Student: The target is a bacterial protein, Regulator of ribonuclease activity B. Its site spans helices, strands and loops, mixing many acidic side chains with hydrophobic patches.

The target sequence: MSLDMQEWRAETTAIVNELLADGSNPDLEYDIEHHFACQDFDQLEKAAVDLFKAGFEVTDAEEMELDDGAPIFCFDATIERKLDIETIVADIEKMLPILKKYGVDYDGWGTYFQE

The starting binder, a nanobody: EVQLVESGGGVVQPGGSLRLSCAASGFTFSRYAMYWYRQAAGIERELIASITESRIRYYADSVKGRFTISRDNSENTMYLQMNSLRAEDTGLYYCVKPGPGSSRFRVDEAGAHWGQGTLVTVSS

Predicted starting complex, target first:
Amino acid sequence: MSLDMQEWRAETTAIVNELLADGSNPDLEYDIEHHFACQDFDQLEKAAVDLFKAGFEVTDAEEMELDDGAPIFCFDATIERKLDIETIVADIEKMLPILKKYGVDYDGWGTYFQE
Amino acid sequence: EVQLVESGGGVVQPGGSLRLSCAASGFTFSRYAMYWYRQAAGIERELIASITESRIRYYADSVKGRFTISRDNSENTMYLQMNSLRAEDTGLYYCVKPGPGSSRFRVDEAGAHWGQGTLVTVSS
């Protein structure tokens, strides 16, 4: 993963606009799930701790596979937010120094539709 | 309109192989994780494999080492290569698109789009 904040803002704008266009309720708070991956389990765990200290809930890491079958470890960090582009982008900016410190890849975010 | 069309199902002997395809349209395919679910008669749908936008792959324990999920973003198509098939793999196989903002191994059924399914029968 190698995106700058301009690209993450564009992606966040697209996701939020699609959710709203599909009828998601703009007045609700959503569990915003940020996805992280790293081939180094120990570095991933350190990033999870720092994300937890920064106010996110974190899941246990799970082992998955890259295209070539090599193992990679993944976890999510979640936080409740309205579908507000600036708020979500600010969270991404807050996470980037932590990810850079431990060499953890950011794999975007998602949430669930709510009427 | 989101459309997901599965193909490649059929009847196969135990130990055999099949390759499923899911042709997708009506959305920006490359921006979503994609999923294969299966449903045996009388049982709840089970997530068997998923692949993220960045091609990180997940497999249920029951298929790990036997099934391979892949995607071709230029063709808007997801695949499931199924090897060493067993009787317990019999079922209806669904291609699933989550709602916007993908989730790695969890599908919100309220926001998801499901294909019609393709039937796989493994018979001795």

How is each edit judged?

Tutor: Structures and outcomes alike come from computational predictions of the interface, not from measurement. Each trial edits the best design so far, the template, and is compared with it. Numbering is sequential along each chain, with no antibody scheme.

Student: Is the variant with Y32R in CDR1 and I56M in CDR2 worse at binding than the start?

Tutor: No, it is predicted to be equivalent, so the template stays. R32 turns a hydrogen bond with target E18 into a salt bridge. M56 keeps isoleucine's packing against target M64, I72 and C74 and adds A37. Losses elsewhere, including binder R55's salt bridge, may offset these gains.

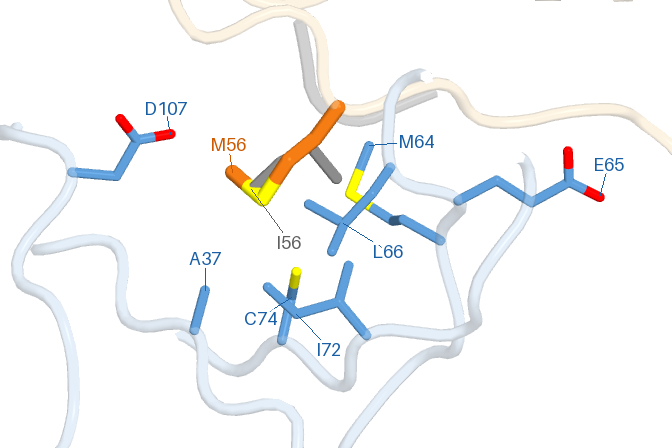
I56M near target A37, M64, I72 and C74, with the old side chain gray, the new one orange and target residues blue. The close-ups each come from a single predicted structure, whose polar contacts are dashed; the description keeps to bonds found in a majority of the models.

Student: What do P100N and G111R, in CDR3, do to affinity?

Tutor: They raise predicted affinity, and both enter the template. Proline rests against target E18 and L19, whereas asparagine keeps E18 and hydrogen-bonds to D22. R111 reaches target F113, where glycine has no lasting contact. Either edit could be responsible.

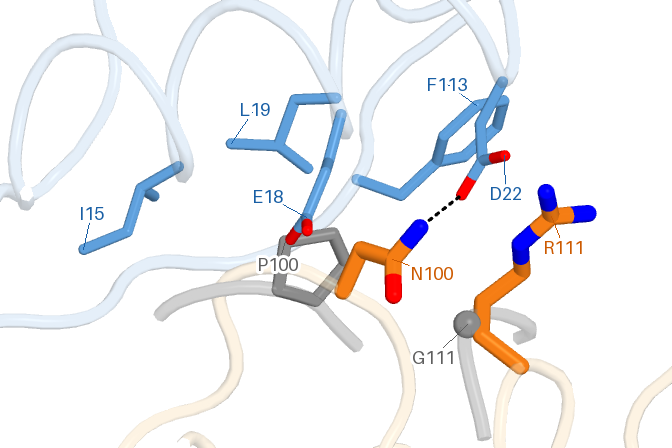
P100N and G111R with target E18, L19, D22 and F113.

Student: With R31G and Y32G, is binding tighter or looser?

Tutor: Far looser, by prediction. The glycines remove R31's salt bridges to target E11 and E18, and Y32's hydrogen bond to target E18. CDR1 seems to lose its hold on this acidic helix.

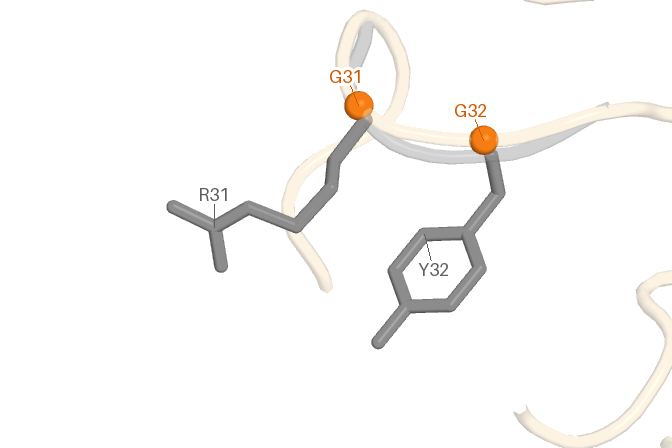
R31G and Y32G, with the old binder laid onto the new pose.

Student: Does the variant with R104N and R111Y, in CDR3, hold on more tightly?

Tutor: Seemingly not; its modelled grip loosens. R104 touches target H35 and C74, bonds to F36's backbone and pairs with D107, while asparagine keeps only H35. Y111 still meets target F113. The lost charge pair is a plausible cause, though neither edit is isolated.

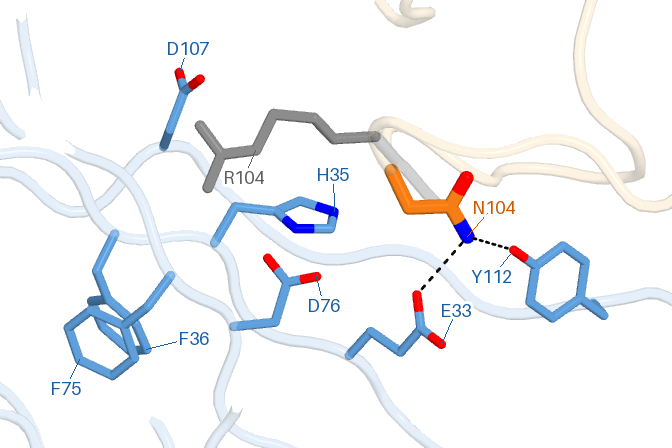
R104N with target H35, F36 and D107.

Student: Is F105K, next along the loop, worse than the template?

Tutor: Yes, it is predicted to be worse. Lysine keeps phenylalanine's contact with target M64 and even adds a salt bridge to E62. Perhaps an aromatic ring covers the methionine better than a flexible, charged chain does.

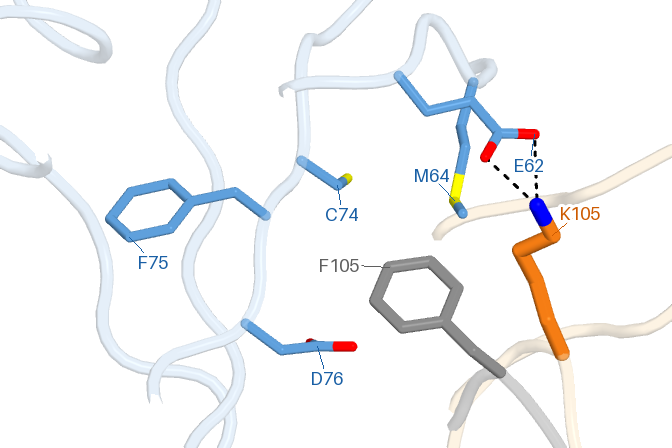
F105K with target E62, M64 and D76.

Student: What do Y32F and R104L do to affinity?

Tutor: They lower computed affinity. Without the hydroxyl, F32 cannot hydrogen-bond to target E18. L104 lies against target H35 and M64 but gives up arginine's hydrogen bonds and its salt bridge to D107. Both polar losses may count.

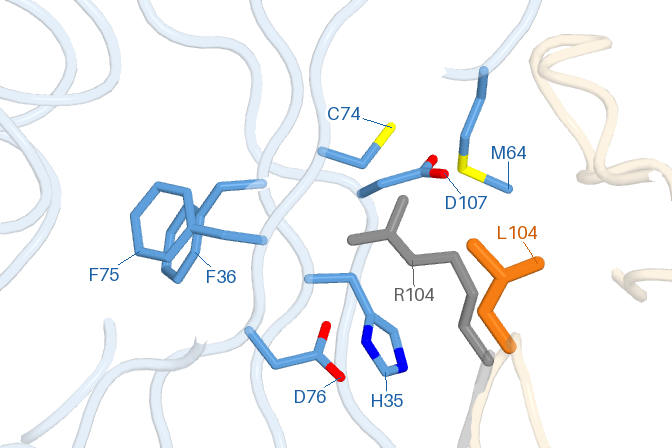
R104L with target H35, M64 and D107.

Student: Does D108K, in CDR3, bind more tightly or more loosely?

Tutor: Neither; it is expected to bind about as well, and D108 stays. Both side chains lean on target Y112, which suggests that charge matters little here.

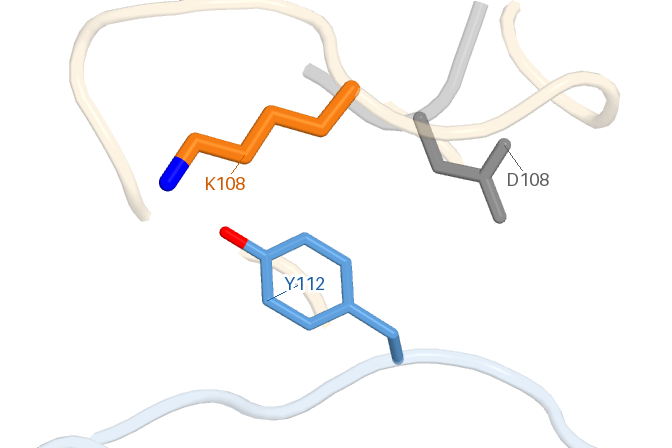
D108K beside target Y112.

Student: Do F105W and R111G give a firmer hold?

Tutor: Apparently not; the predicted hold weakens. Tryptophan extends the contact from target M64 to C74 and D76, while glycine gives up target F113. This trial alone cannot separate the two effects.

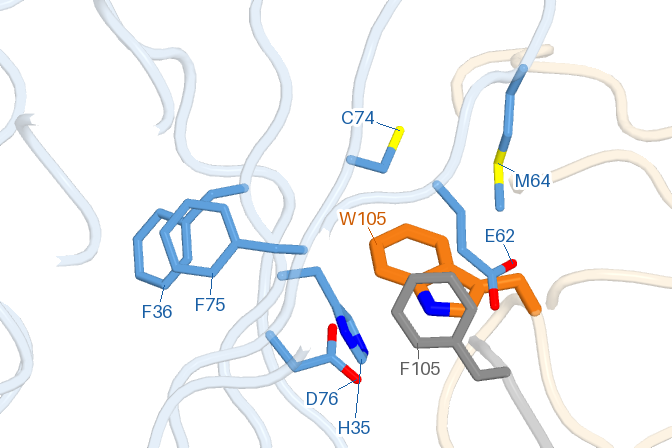
F105W with target M64, C74 and D76.

Student: Is N100K with R111G worse at binding?

Tutor: Yes, in the prediction. K100 pairs with target E11 and touches A14 and I15, but asparagine's bond to target D22 goes, as does R111's contact with target F113. The new contacts apparently do not compensate.

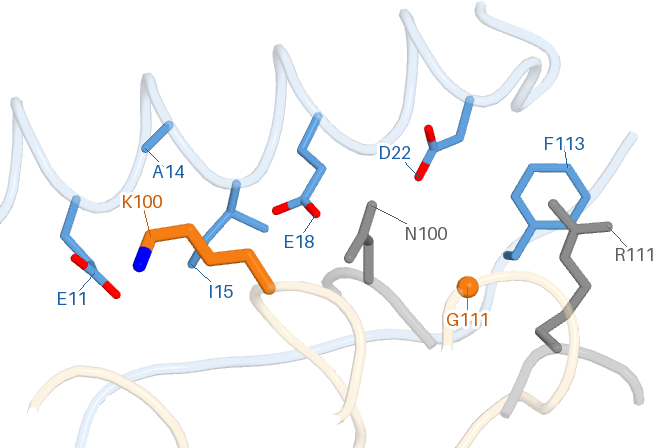
N100K and R111G with target E11, A14, I15, D22 and F113.

Student: What does R57Q, in CDR2, do to affinity?

Tutor: Nothing meaningful; predicted affinity holds steady, and R57 stays. Glutamine keeps the backbone-to-backbone bond with target E65 and, like arginine, hydrogen-bonds to target D67. Neither interaction needs a positive charge.

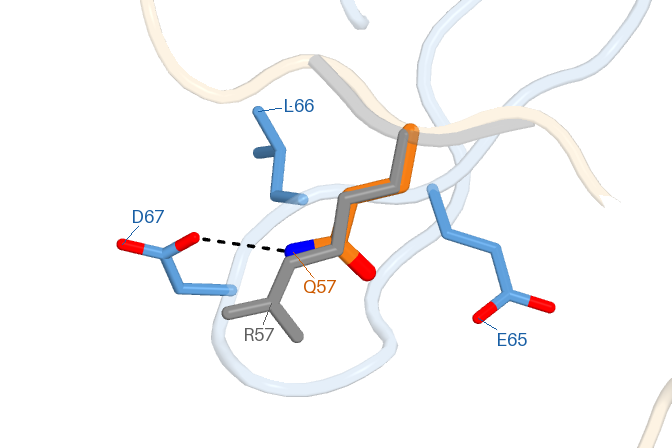
R57Q with target E65, L66 and D67.

Student: And R57Q together with N100D: tighter or looser?

Tutor: Much looser, as modelled. Since R57Q alone is neutral, N100D is the likely cause. Aspartate loses the hydrogen bond to target D22 and puts a negative charge beside target E18, where repulsion is expected.

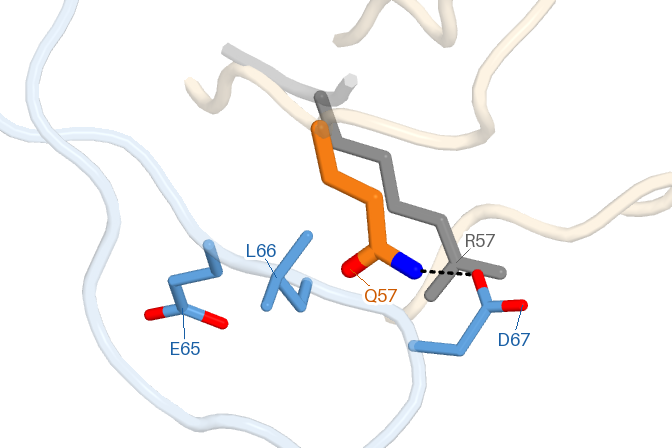
R57Q beside target E65, L66 and D67.

Student: Does the variant with R57M and R111L hold on more tightly?

Tutor: Seemingly not; its computed grip loosens. M57 keeps the backbone pairing with target E65 but loses the hydrogen bond to D67. L111 still touches target F113. Removing positive charges near an acidic surface may hurt, but neither edit can be singled out.

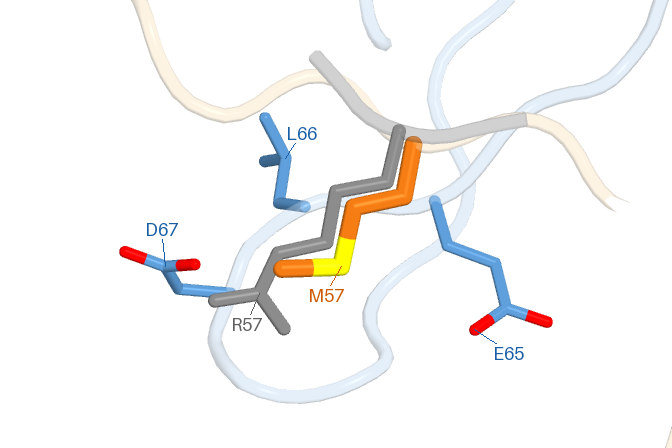
R57M with target E65, L66 and D67.

Student: Is R55G, in CDR2, worse than the template?

Tutor: Yes, predicted binding is worse. Arginine lies against target D67 and forms a salt bridge with it, while glycine only grazes target E65 and D67. That acidic loop appears to favor a positive partner here.

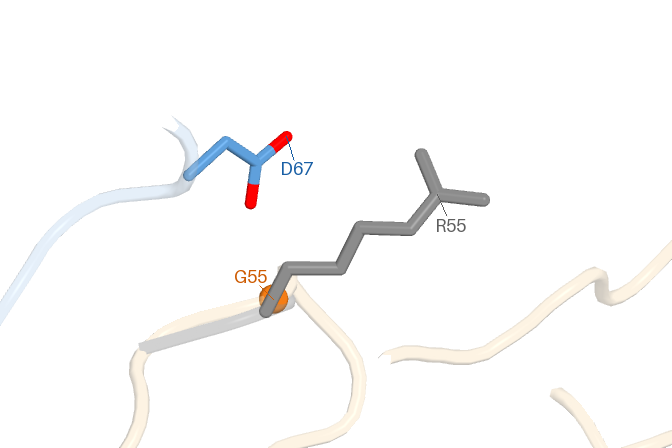
R55G beside target D67.

Student: What does F105W alone do to affinity?

Tutor: It raises predicted affinity and joins the template. The larger ring keeps target M64 and reaches D76, to which its NH can donate a hydrogen bond. The earlier setback with F105W and R111G therefore points to the loss of R111.

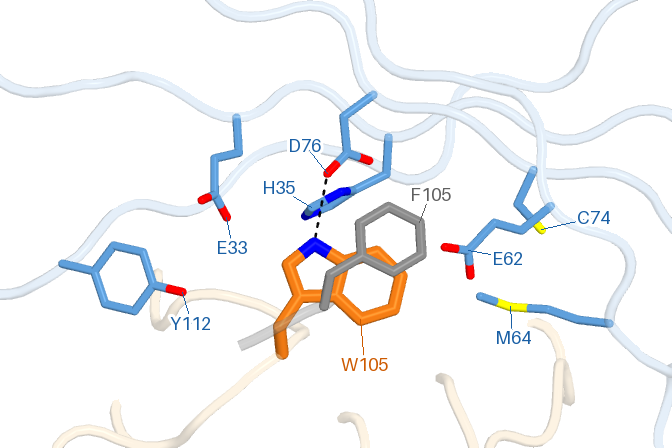
F105W with target E62, M64 and D76.

Student: Does N100S bind more tightly or more loosely?

Tutor: Neither; modelled binding is similar, so N100 stays. In this template, asparagine touches target I15 and hydrogen-bonds to E18. Serine touches target E18 and bonds to D22, so either small, neutral donor seems to serve.

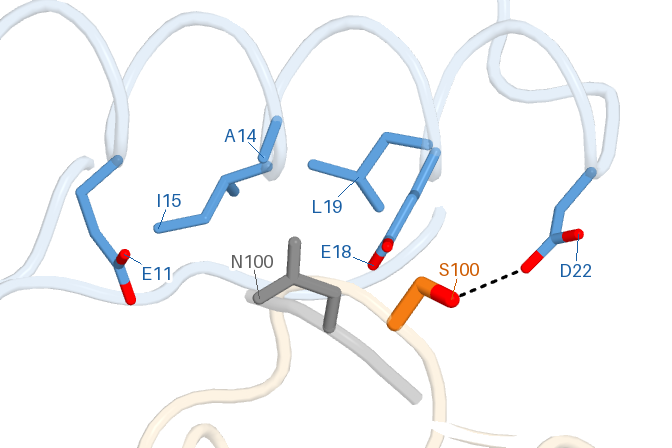
N100S with target I15, E18 and D22.

Student: Does Y58R, in CDR2, hold on more tightly?

Tutor: Seemingly yes; the predicted grip tightens, and the edit is kept. Tyrosine has no steady contact in the template. Arginine lies along target M64 and forms a salt bridge with E62, plausibly suiting a hydrophobic patch with an acidic rim.

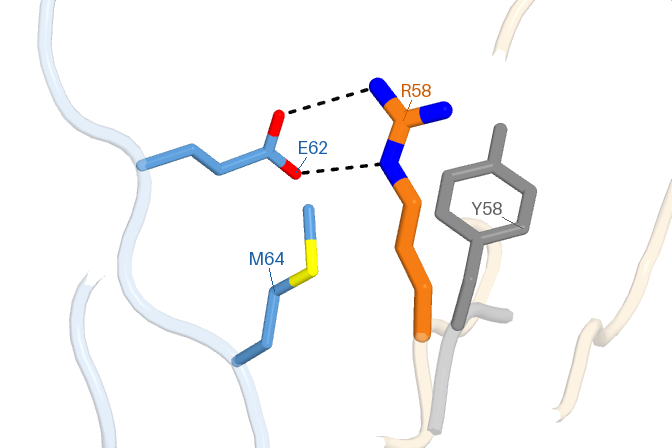
Y58R with target E62 and M64.

Student: Is the I56E variant worse at binding?

Tutor: Yes, it is computed to be worse. Glutamate sits against target M64, I72 and C74, as isoleucine does, but brings a negative charge close to target D107. Both repulsion and burying a charge probably cost it.

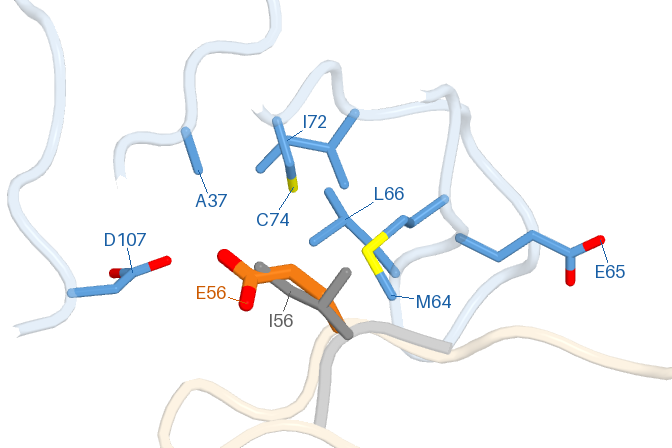
I56E with target M64, I72, C74 and D107.

Student: What do S102E and R104K, in CDR3, do to affinity?

Tutor: They raise predicted affinity, and both are kept. S102 only brushes target G110 and T111, whereas E102 rests on target Y112. K104 preserves arginine's salt bridge to target D107 and adds a backbone hydrogen bond to target H35. Binder S103 also gains a bond to that histidine, though W105 loses its bond to target D76. The credit belongs to the pair.

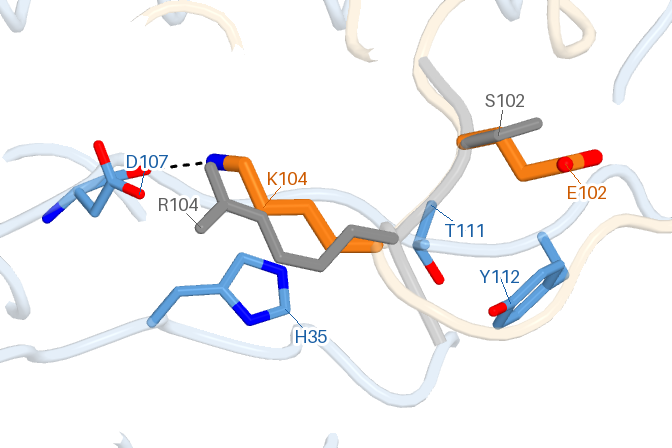
S102E and R104K with target H35, D107, T111 and Y112.

Student: Which design is best overall?

Tutor: The one carrying Y58R, P100N, S102E, R104K, F105W and G111R. It is predicted to bind far better than the start, with a confidently modelled interface.

Its sequence: EVQLVESGGGVVQPGGSLRLSCAASGFTFSRYAMYWYRQAAGIERELIASITESRIRRYADSVKGRFTISRDNSENTMYLQMNSLRAEDTGLYYCVKPGNGESKWRVDEARAHWGQGTLVTVSS

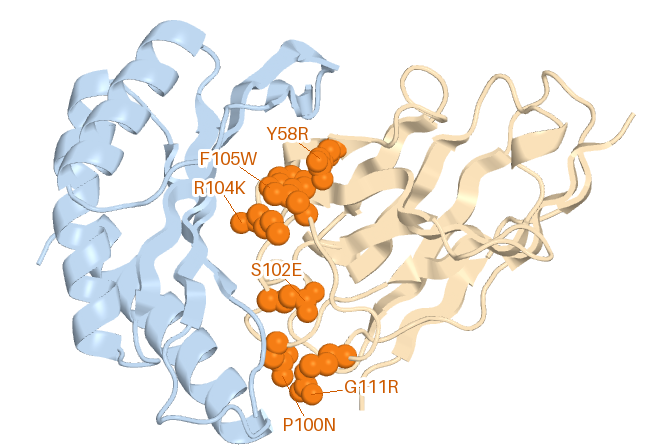
The whole final complex, with the target pale blue, the binder pale orange and side chains that differ from the start as orange spheres.

Student: What does this target want from a binder?

Tutor: The predictions favor positive side chains placed against particular acids: binder R31 at target E11 and E18, R55 at target D67, R58 at target E62, and lysine or arginine at 104 facing target D107. They also favor a hydrophobic residue at binder 56 against target M64, I72 and C74, tryptophan at 105 beside target M64, arginine at 111 on target F113, and a small, neutral hydrogen-bond donor at 100. Binder 57 and 101 supply backbone pairing with target E65 and T111.

They disfavor acids at binder 56 and 100, and stripping the CDR1 contacts or R55 down to glycine. Charge has to suit its surroundings: lysine hurts at 105 and adds nothing at 108, while the best design accommodates glutamate at 102.